Designing a minibinder against a GrpB family protein

The target, a GrpB family protein from Micrococcales: MDAEQQAVRLVPSRHEEWLLRYTEMAGCLAALLPGAHLEHIGSTAVPGLPAKDVVDVLVGVDATRVVEVAHRLRDAGLDLEGELTHHCWLSAPDRRARTLVVHVVEHGGRAWTRRLTFRDLLRRDADACERYLRVKEAAARGSAGWDDYTQAKTQVVADLLTRA

The starting binder, 67 residues long: LNRKNATPSELSKAFLEAAQKAGGKNPEVPREAFRTFVKVWVKKTQGEPAPELTAKKVELIEELAAS

Predicted structure:
Amino acid sequence: MDAEQQAVRLVPSRHEEWLLRYTEMAGCLAALLPGAHLEHIGSTAVPGLPAKDVVDVLVGVDATRVVEVAHRLRDAGLDLEGELTHHCWLSAPDRRARTLVVHVVEHGGRAWTRRLTFRDLLRRDADACERYLRVKEAAARGSAGWDDYTQAKTQVVADLLTRA
Amino acid sequence: LNRKNATPSELSKAFLEAAQKAGGKNPEVPREAFRTFVKVWVKKTQGEPAPELTAKKVELIEELAAS
Repeated sequence: MDAEQQAVRLVPSRHEEWLLRYTEMAGCLAALLPGAHLEHIGSTAVPGLPAKDVVDVLVGVDATRVVEVAHRLRDAGLDLEGELTHHCWLSAPDRRARTLVVHVVEHGGRAWTRRLTFRDLLRRDADACERYLRVKEAAARGSAGWDDYTQAKTQVVADLLTRA
Repeated sequence: LNRKNATPSELSKAFLEAAQKAGGKNPEVPREAFRTFVKVWVKKTQGEPAPELTAKKVELIEELAAS
């Protein structure tokens, strides 16, 4: 079995524990990255929503510093999985056994705004949240791994955002 | 508070304080503090006990920040 292709499994919501994990990590990230804007995002940021047991943190910085900040996080021990000029993402302990994913983007930019708008929609709209969950469940059953799972959800995320 | 068995919450507070004190004097201290915190945080989320090495690294960082 390919240990680098982690199977996607959704667990019942552990939102209180996920919030504590986020809060602890955000405190340490703030100390490492003074001035960065930090947000809890993804399904673990939505009360009651089943999710992968992986906390997502959104780090907002000036657009010109996205790659630099991602490299500082890599030098501090995170696994730099992807590097685009407008979006870098890193995991801990590494991409084979993720318990954390950190996304570095432009604060107030398109990716920042889309991810927060989506989180806030799911927090306030139970119907949107239920629709998203059904797509996540189907994607988890049909996906070969994390990349397939993420791509399978993209269409429902875009659809829900037109209603926010 | 037993530093050898510090919880992630206790460790994050200690590292935040030490990193703030040392960041202008020695930039390696915040980086090593974060690396150590992440190891403990990950092991705790996986149901494993906090390693003794983490407590020793917290102690070292606090000593550097106090100098």

The site centers on a target helix running from Leu20 to Leu32. Beside it lie Leu73, Asp75 and Ala76 on another helix, the loop residues Gly77, Leu78 and Pro93, and the strand residues Ala92, Thr99 and Leu100. All structures and outcomes here are model predictions, and experiments might show otherwise. Each trial edits the best design so far, called the template.

Trial 1. The binder's Phe34, on helix 2, lies against the target's Met25, Cys28, Leu29, Leu32, Ala76 and Leu78. Does methionine in place of Phe34 make a better, worse or equivalent binder? Result: A worse binder is predicted, and the model cannot dock it reliably. Methionine is nonpolar too, but its flexible chain probably fills this hydrophobic pocket less well than a ring.

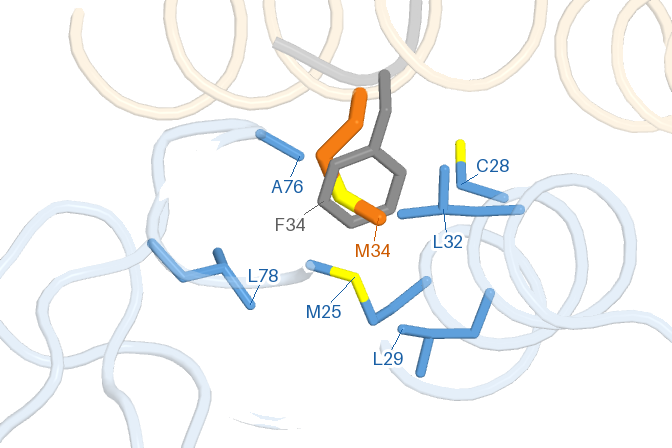
Methionine in place of Phe34 near the target's Met25, Cys28, Leu32 and Leu78, with the old side chain gray, the new one orange and target residues blue. Each close-up shows one of several predicted models, with close polar atoms joined by dashes; the text goes by what most predictions agree on, which may be fewer bonds.

Trial 2. The binder's Trp41, on helix 2, hydrogen-bonds to the backbone of target Arg21 and touches Arg21, Met25, Thr99 and Leu100. Would tyrosine in place of Trp41 tighten or loosen the grip? Result: Loosen it, the model predicts. No dependable binding position emerges. A single ring may cover too little of this patch.

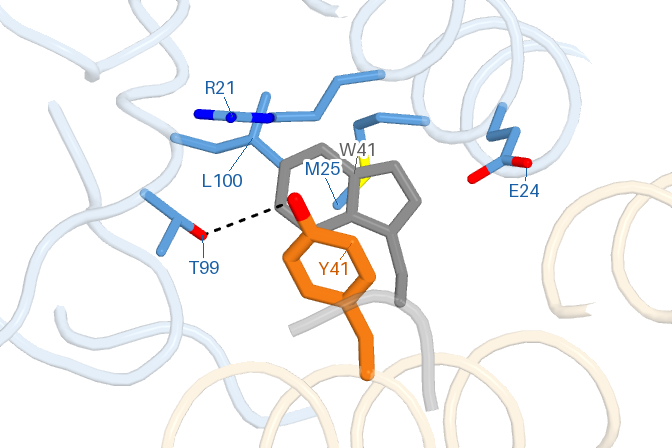
Tyrosine in place of Trp41, with the target's Arg21, Glu24, Met25 and Leu100.

Trial 3. The binder's Phe34 fills the pocket between the target's Met25, Leu32 and Leu78. How does predicted affinity change with leucine in place of Phe34? Result: It falls, and the variant's placement is uncertain. As with methionine, hydrophobicity alone seems insufficient without the ring's size and shape.

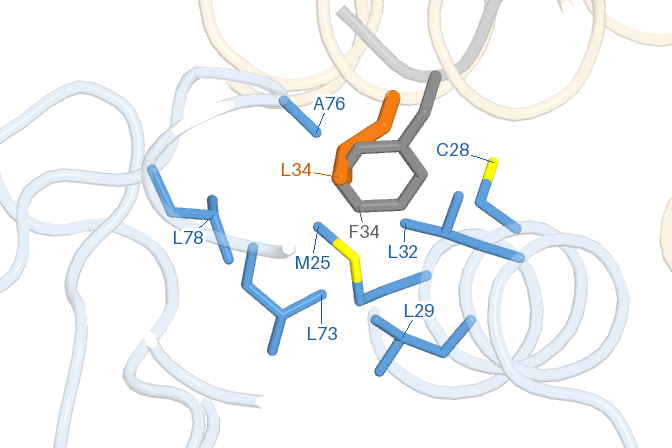
Leucine in place of Phe34, with the target's Met25, Cys28, Leu32 and Leu78.

Trial 4. On binder helix 2, Arg35 touches target Ala76 and hydrogen-bonds to the Asp75 backbone, while Phe37 covers target Glu24, Met25 and Cys28. Should proline in place of Arg35 and leucine in place of Phe37 go forward together? Result: No; predicted binding suffers greatly, and no trustworthy complex forms. Proline may disrupt the helix and leucine offers less surface, but their effects cannot be separated.

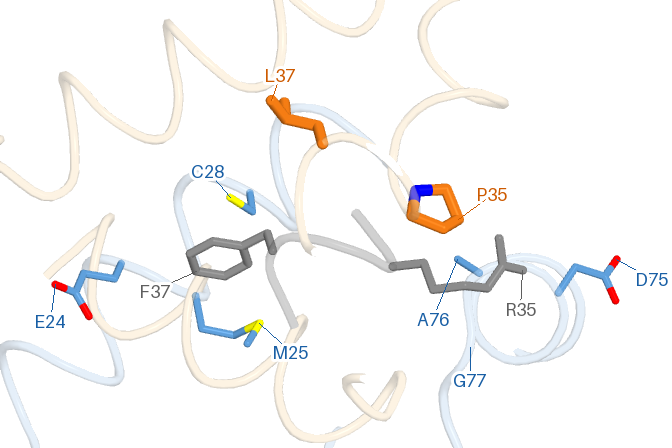
Proline in place of Arg35 and leucine in place of Phe37, laid onto the earlier pose near the target's Glu24, Met25, Asp75 and Ala76.

Trial 5. The binder's Thr45, late in helix 2, touches target Arg21. Is the design better, worse or equivalent with isoleucine in place of Thr45? Result: Better, by prediction, so this becomes the template. Ile45 reaches target Thr99 as well as Arg21, and its larger nonpolar surface likely suits their carbon atoms. The binder shifts: Trp41 trades its Arg21 hydrogen bond for one to Glu24 and leaves Thr99, while Ser9 loses its backbone bond to Glu24.

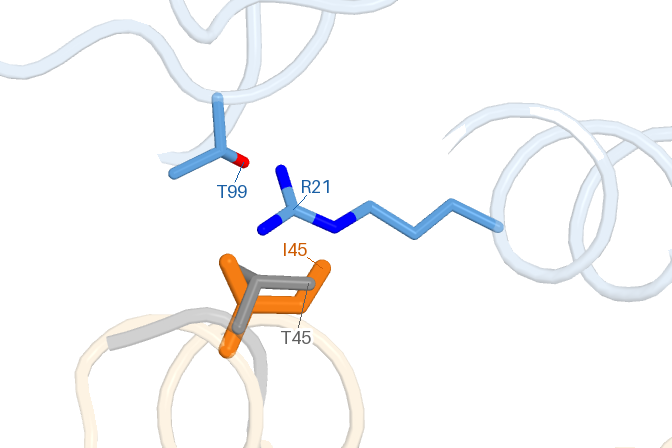
Isoleucine in place of Thr45, with the target's Arg21 and Thr99.

Trial 6. The binder's Phe15, on helix 1, meets target Cys28 and Ala31, and its Arg35 meets target Asp75 and Ala76. Would leucine in place of Phe15, with lysine in place of Arg35, tighten or loosen the grip? Result: The modelled grip tightens, and both edits join the template. Leu15 makes no consistent contact here, and Lys35 keeps Ala76 without the Asp75 bond. Binder Arg31 also leaves Asp75, but Trp41 regains Thr99 and its Arg21 bond. Better seating of Trp41 may help, though neither edit can be credited alone.

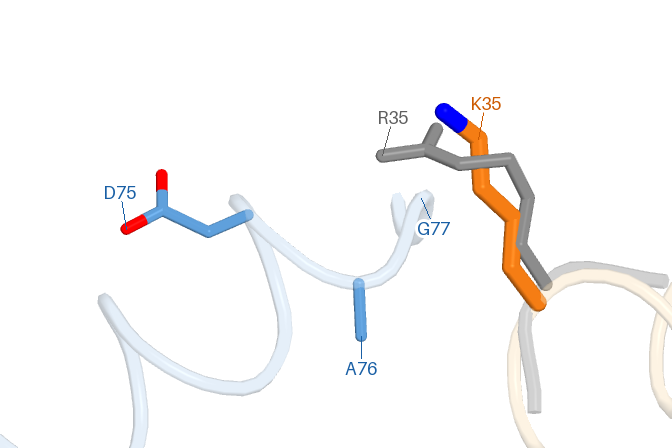
Lysine in place of Arg35, with the target's Asp75, Ala76 and Gly77.

Trial 7. The binder's Pro30, early in helix 2, only grazes target Ala31 and Leu32. What happens to predicted affinity with valine in place of Pro30? Result: It rises sharply, giving a new template. Val30 settles against Leu32, and binder Ser9 hydrogen-bonds to target Glu24 through both backbone and side chain, although binder Lys44 loses a salt bridge to Glu24. Valine plausibly seals the edge of the hydrophobic patch better.

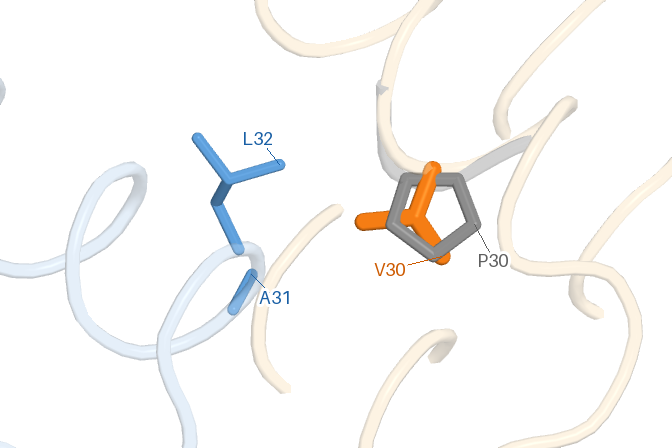
Valine in place of Pro30, with the target's Ala31 and Leu32.

Trial 8. The binder's Leu16, on helix 1, rests on target Gly27, Ala30 and Ala31. Should isoleucine in place of Leu16 be kept? Result: No; it is expected to undermine binding. Ile16 touches only Gly27, while binder Leu15 loses target Ala31, and Phe34 and Val38 lose target Leu78. Branching close to the backbone probably fits this flat stretch of small residues poorly.

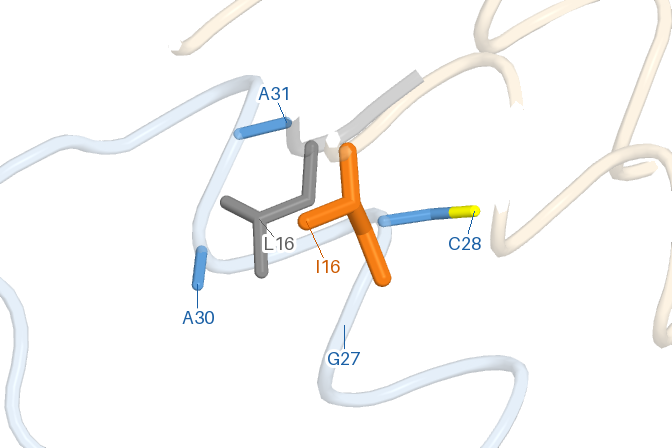
Isoleucine in place of Leu16, with the target's Gly27, Ala30 and Ala31.

Trial 9. The binder's Ala19, on helix 1, touches target Ala31, and its Val38, on helix 2, touches target Leu78. Do valine in place of Ala19 and glycine in place of Val38 make a better, worse or equivalent binder? Result: A far worse one is predicted. The binder shifts, Val19 merely brushes target Gly27, Cys28 and Ala31, and Gly38 skims Pro93. Ser9 lets go of target Glu24, though binder Ser12 and Leu16 engage it. Crowding at position 19, a cavity or floppier helix at 38, or both could be responsible.

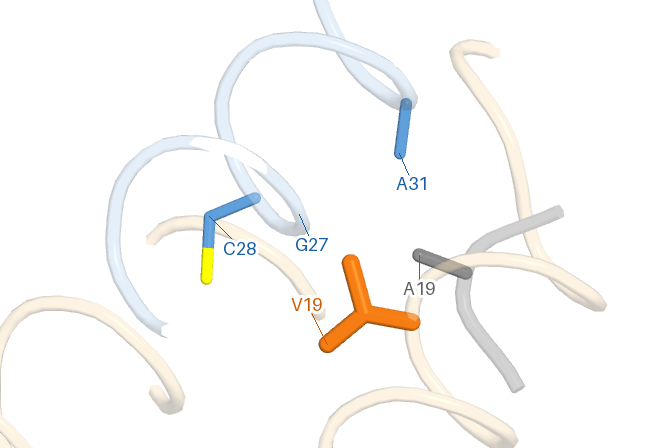
Valine in place of Ala19 near the target's Gly27, Cys28 and Ala31, with the old binder laid onto the new pose.

Trial 10. The binder's Phe34 sits among the target's Met25, Cys28, Leu29 and Leu32. Would histidine in place of Phe34 tighten or loosen the grip? Result: Loosen it greatly, in the model. The binder docks differently, with His34 over by target Arg21 and Leu100. A smaller, polar ring is probably a poor match for the greasy pocket.

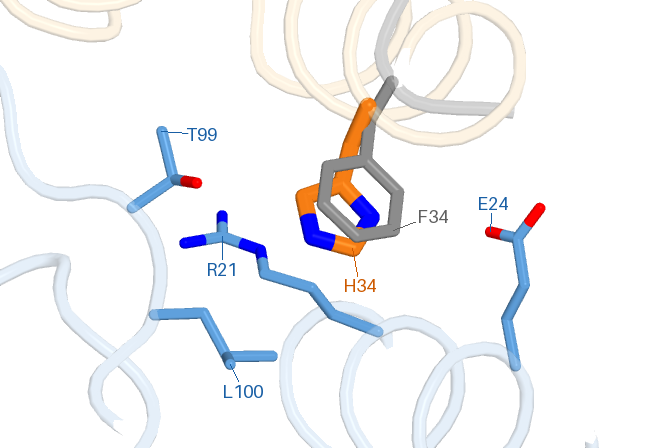
Histidine in place of Phe34 near the target's Arg21 and Leu100, with the old binder laid onto the new pose.

Trial 11. The binder's Trp41 now spans target Arg21, Glu24, Met25, Thr99 and Leu100, hydrogen-bonding to Glu24. How does predicted affinity respond to phenylalanine in place of Trp41? Result: It falls. Phe41 keeps most of these neighbors but misses Thr99 and cannot form the hydrogen bond. Binder Ser9 also loses Glu24, despite added contacts from Leu16, Val30 and Phe34. Tryptophan's breadth and ring NH may both matter.

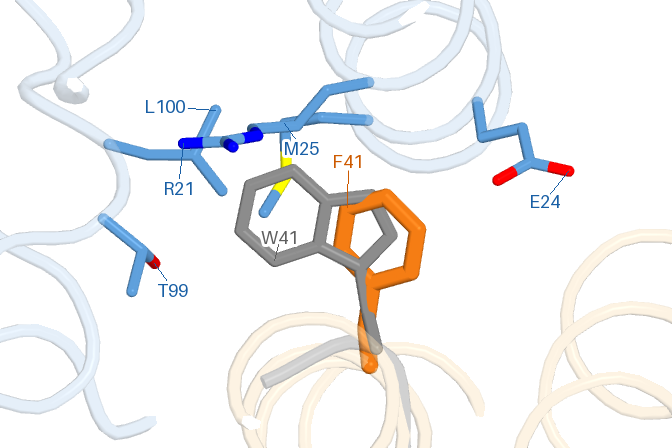
Phenylalanine in place of Trp41, with the target's Arg21, Glu24, Met25 and Thr99.

Trial 12. The binder's Trp41 both covers target Met25 and Leu100 and donates a hydrogen bond to Glu24. Should histidine in place of Trp41 go forward? Result: No; computed binding is far weaker, with no reliable docking. Histidine can offer a ring NH, so a donor apparently cannot make up for lost nonpolar area.

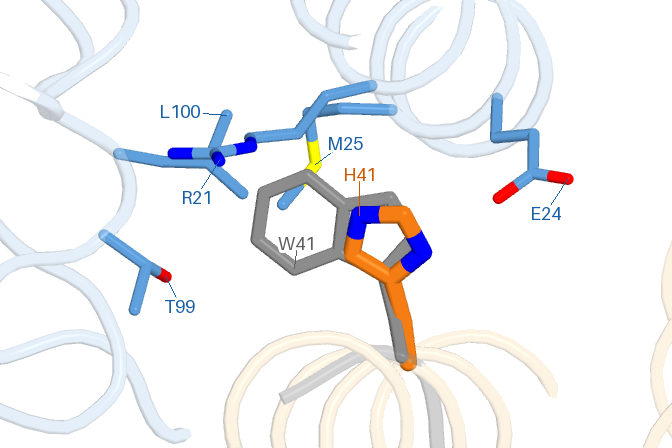
Histidine in place of Trp41, with the target's Glu24, Met25 and Leu100.

Trial 13. The binder's Arg31, on helix 2, lies along target Asp75 and Ala76. Is the design better, worse or equivalent with lysine in place of Arg31? Result: Worse, the model predicts. Lys31 keeps Ala76 but not Asp75. Retaining the positive charge does not preserve the result, and the lost contact is not necessarily the cause.

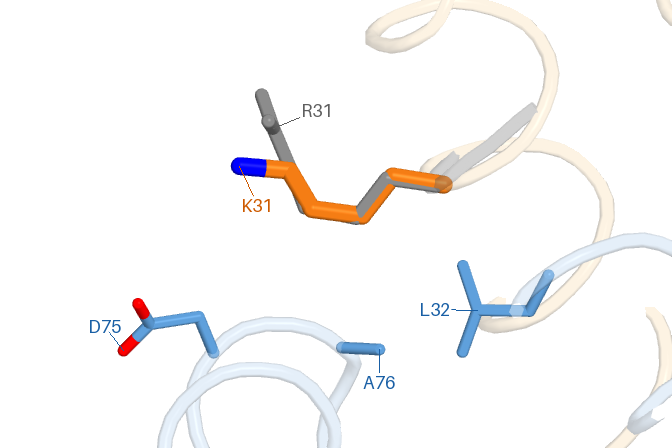
Lysine in place of Arg31, with the target's Leu32, Asp75 and Ala76.

Trial 14. With the binder's Arg31 still beside target Asp75 and Ala76, would leucine in place of Arg31 tighten or loosen the grip? Result: The predicted grip loosens. Leu31 likewise touches only Ala76. A bulky nonpolar group may be ill suited to this partly polar rim, though the contacts do not settle the matter.

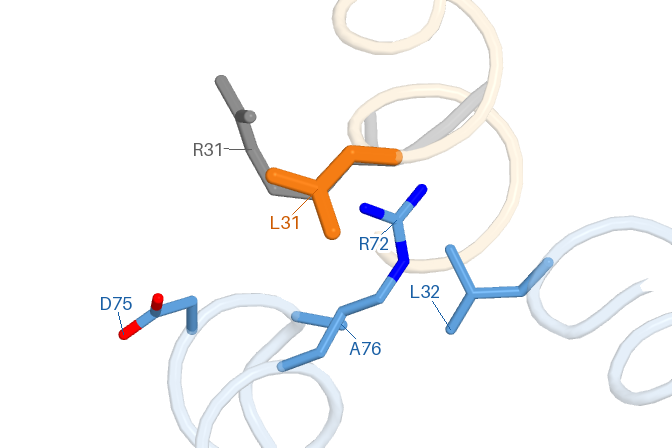
Leucine in place of Arg31, with the target's Leu32, Arg72, Asp75 and Ala76.

Trial 15. The binder's Lys57, on helix 3, has no lasting contact with the target. What does alanine in place of Lys57 do to predicted affinity? Result: It rises, and the edit enters the template. Ala57 also stays clear of the target, while binder Val38 gains contact with target Met25. Alanine favors helices and may steady the fold, but the contacts offer no direct explanation.

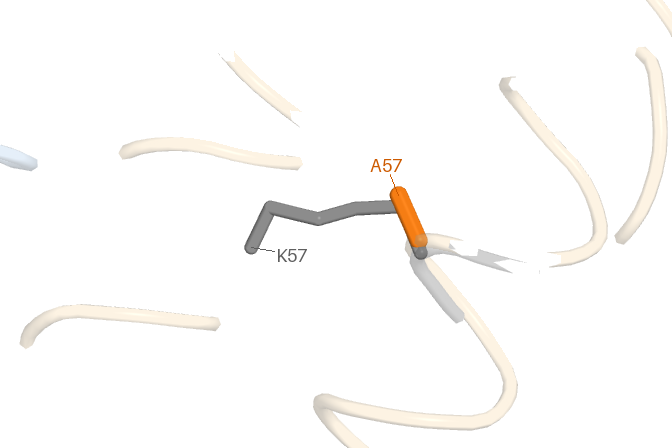
Alanine in place of Lys57, with no target residue close enough to draw.

Trial 16. In this template, the binder's Arg31 again meets target Asp75 and Ala76. Should alanine in place of Arg31 be adopted? Result: Optional; predicted binding is about the same, and the template keeps arginine. The new alanine just brushes target Leu32 and Ala76, while binder Val30 gains target Ala31. Contact with Asp75 thus seems dispensable, so its loss alone is unlikely to explain the lysine and leucine results.

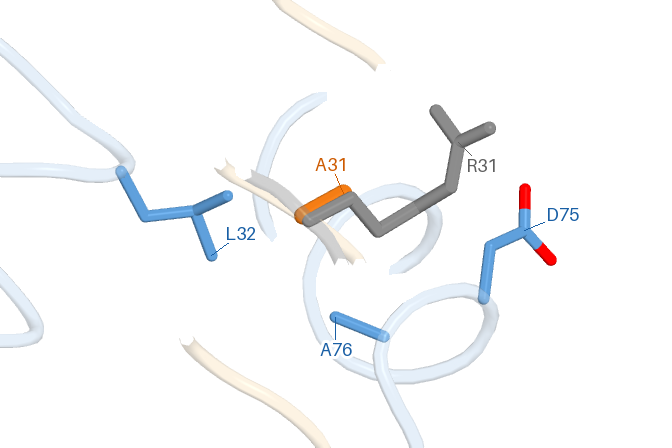
Alanine in place of Arg31, with the target's Leu32, Asp75 and Ala76.

Trial 17. The binder's Pro8, on helix 1, touches target Glu24, and its Val42, on helix 2, touches target Pro93. Do arginine in place of Pro8 and methionine in place of Val42 make a better, worse or equivalent binder? Result: A worse one, by prediction. Arg8 forms a salt bridge with Glu24, and Met42 adds target Ala92. However, binder Ser9 loses its backbone bond to Glu24, Arg31 loses Asp75 and Lys35 loses Gly77. Either longer side chain may disturb the overall fit.

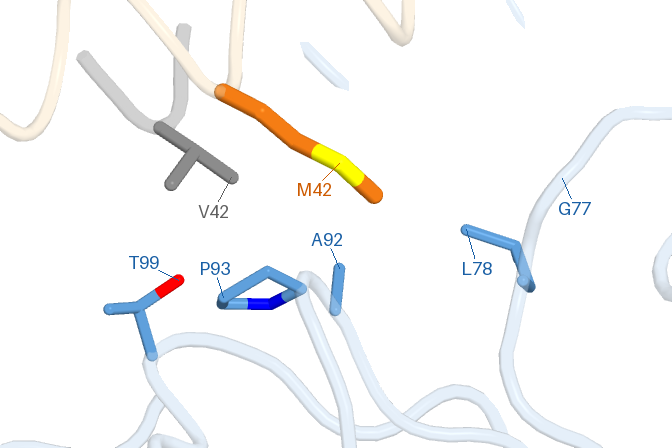
Methionine in place of Val42, with the target's Leu78, Ala92 and Pro93.

Trial 18. The binder's Ser12, on helix 1, touches target Glu24 and hydrogen-bonds to its backbone. Would histidine in place of Ser12 tighten or loosen the grip? Result: Likely neither, according to the model, so serine stays. His12 touches Glu24 without that bond, while binder Ser9 lies less snugly on Glu24 and Leu15 loses target Ala31. The ring's extra surface may offset these losses.

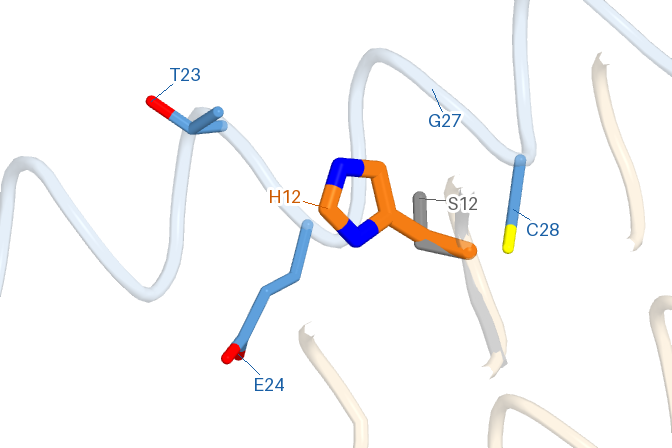
Histidine in place of Ser12, with the target's Thr23, Glu24, Gly27 and Cys28.

The best design carries Leu15, Val30, Lys35, Ile45 and Ala57. It is predicted to bind far better than the starting binder, with a confidently modelled interface.

Its sequence: LNRKNATPSELSKALLEAAQKAGGKNPEVVREAFKTFVKVWVKKIQGEPAPELTAKAVELIEELAAS

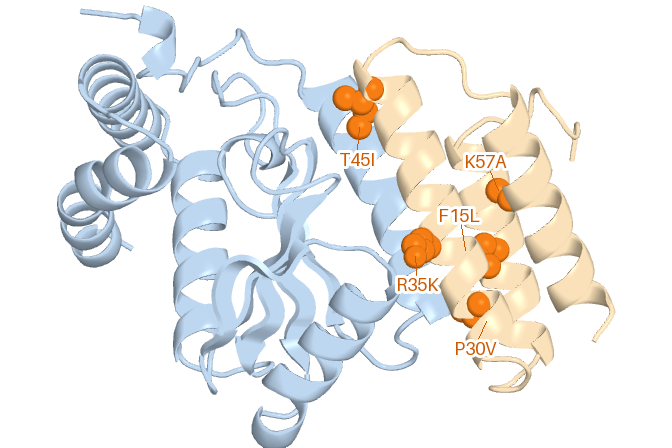
The final complex, with the target pale blue, the binder pale orange and side chains that differ from the start as orange spheres.

Against this target, the predictions favor large aromatic anchors on binder helix 2: phenylalanine at 34, in the pocket lined by target Met25, Cys28, Leu29 and Leu32, and tryptophan at 41, spanning target Arg21, Glu24, Met25, Thr99 and Leu100. Around them they favor branched nonpolar side chains, with Val30 against target Leu32 and Ile45 against target Arg21 and Thr99. Binder Phe37 and Val38 fill in over target Met25, though neither is tested alone.

On helix 1, the favored design lays Leu16 across the target's Gly27, Ala30 and Ala31 and uses Ser9 to hydrogen-bond with target Glu24. Position 12 accepts serine or histidine, position 31 accepts arginine or alanine, and alanine is preferred to lysine at 57, away from the interface.

The predictions disfavor smaller or more polar replacements for either anchor, isoleucine at 16, and lysine or leucine at 31. Proline or glycine in the middle of helix 2 also looks risky, although each appears only alongside another edit.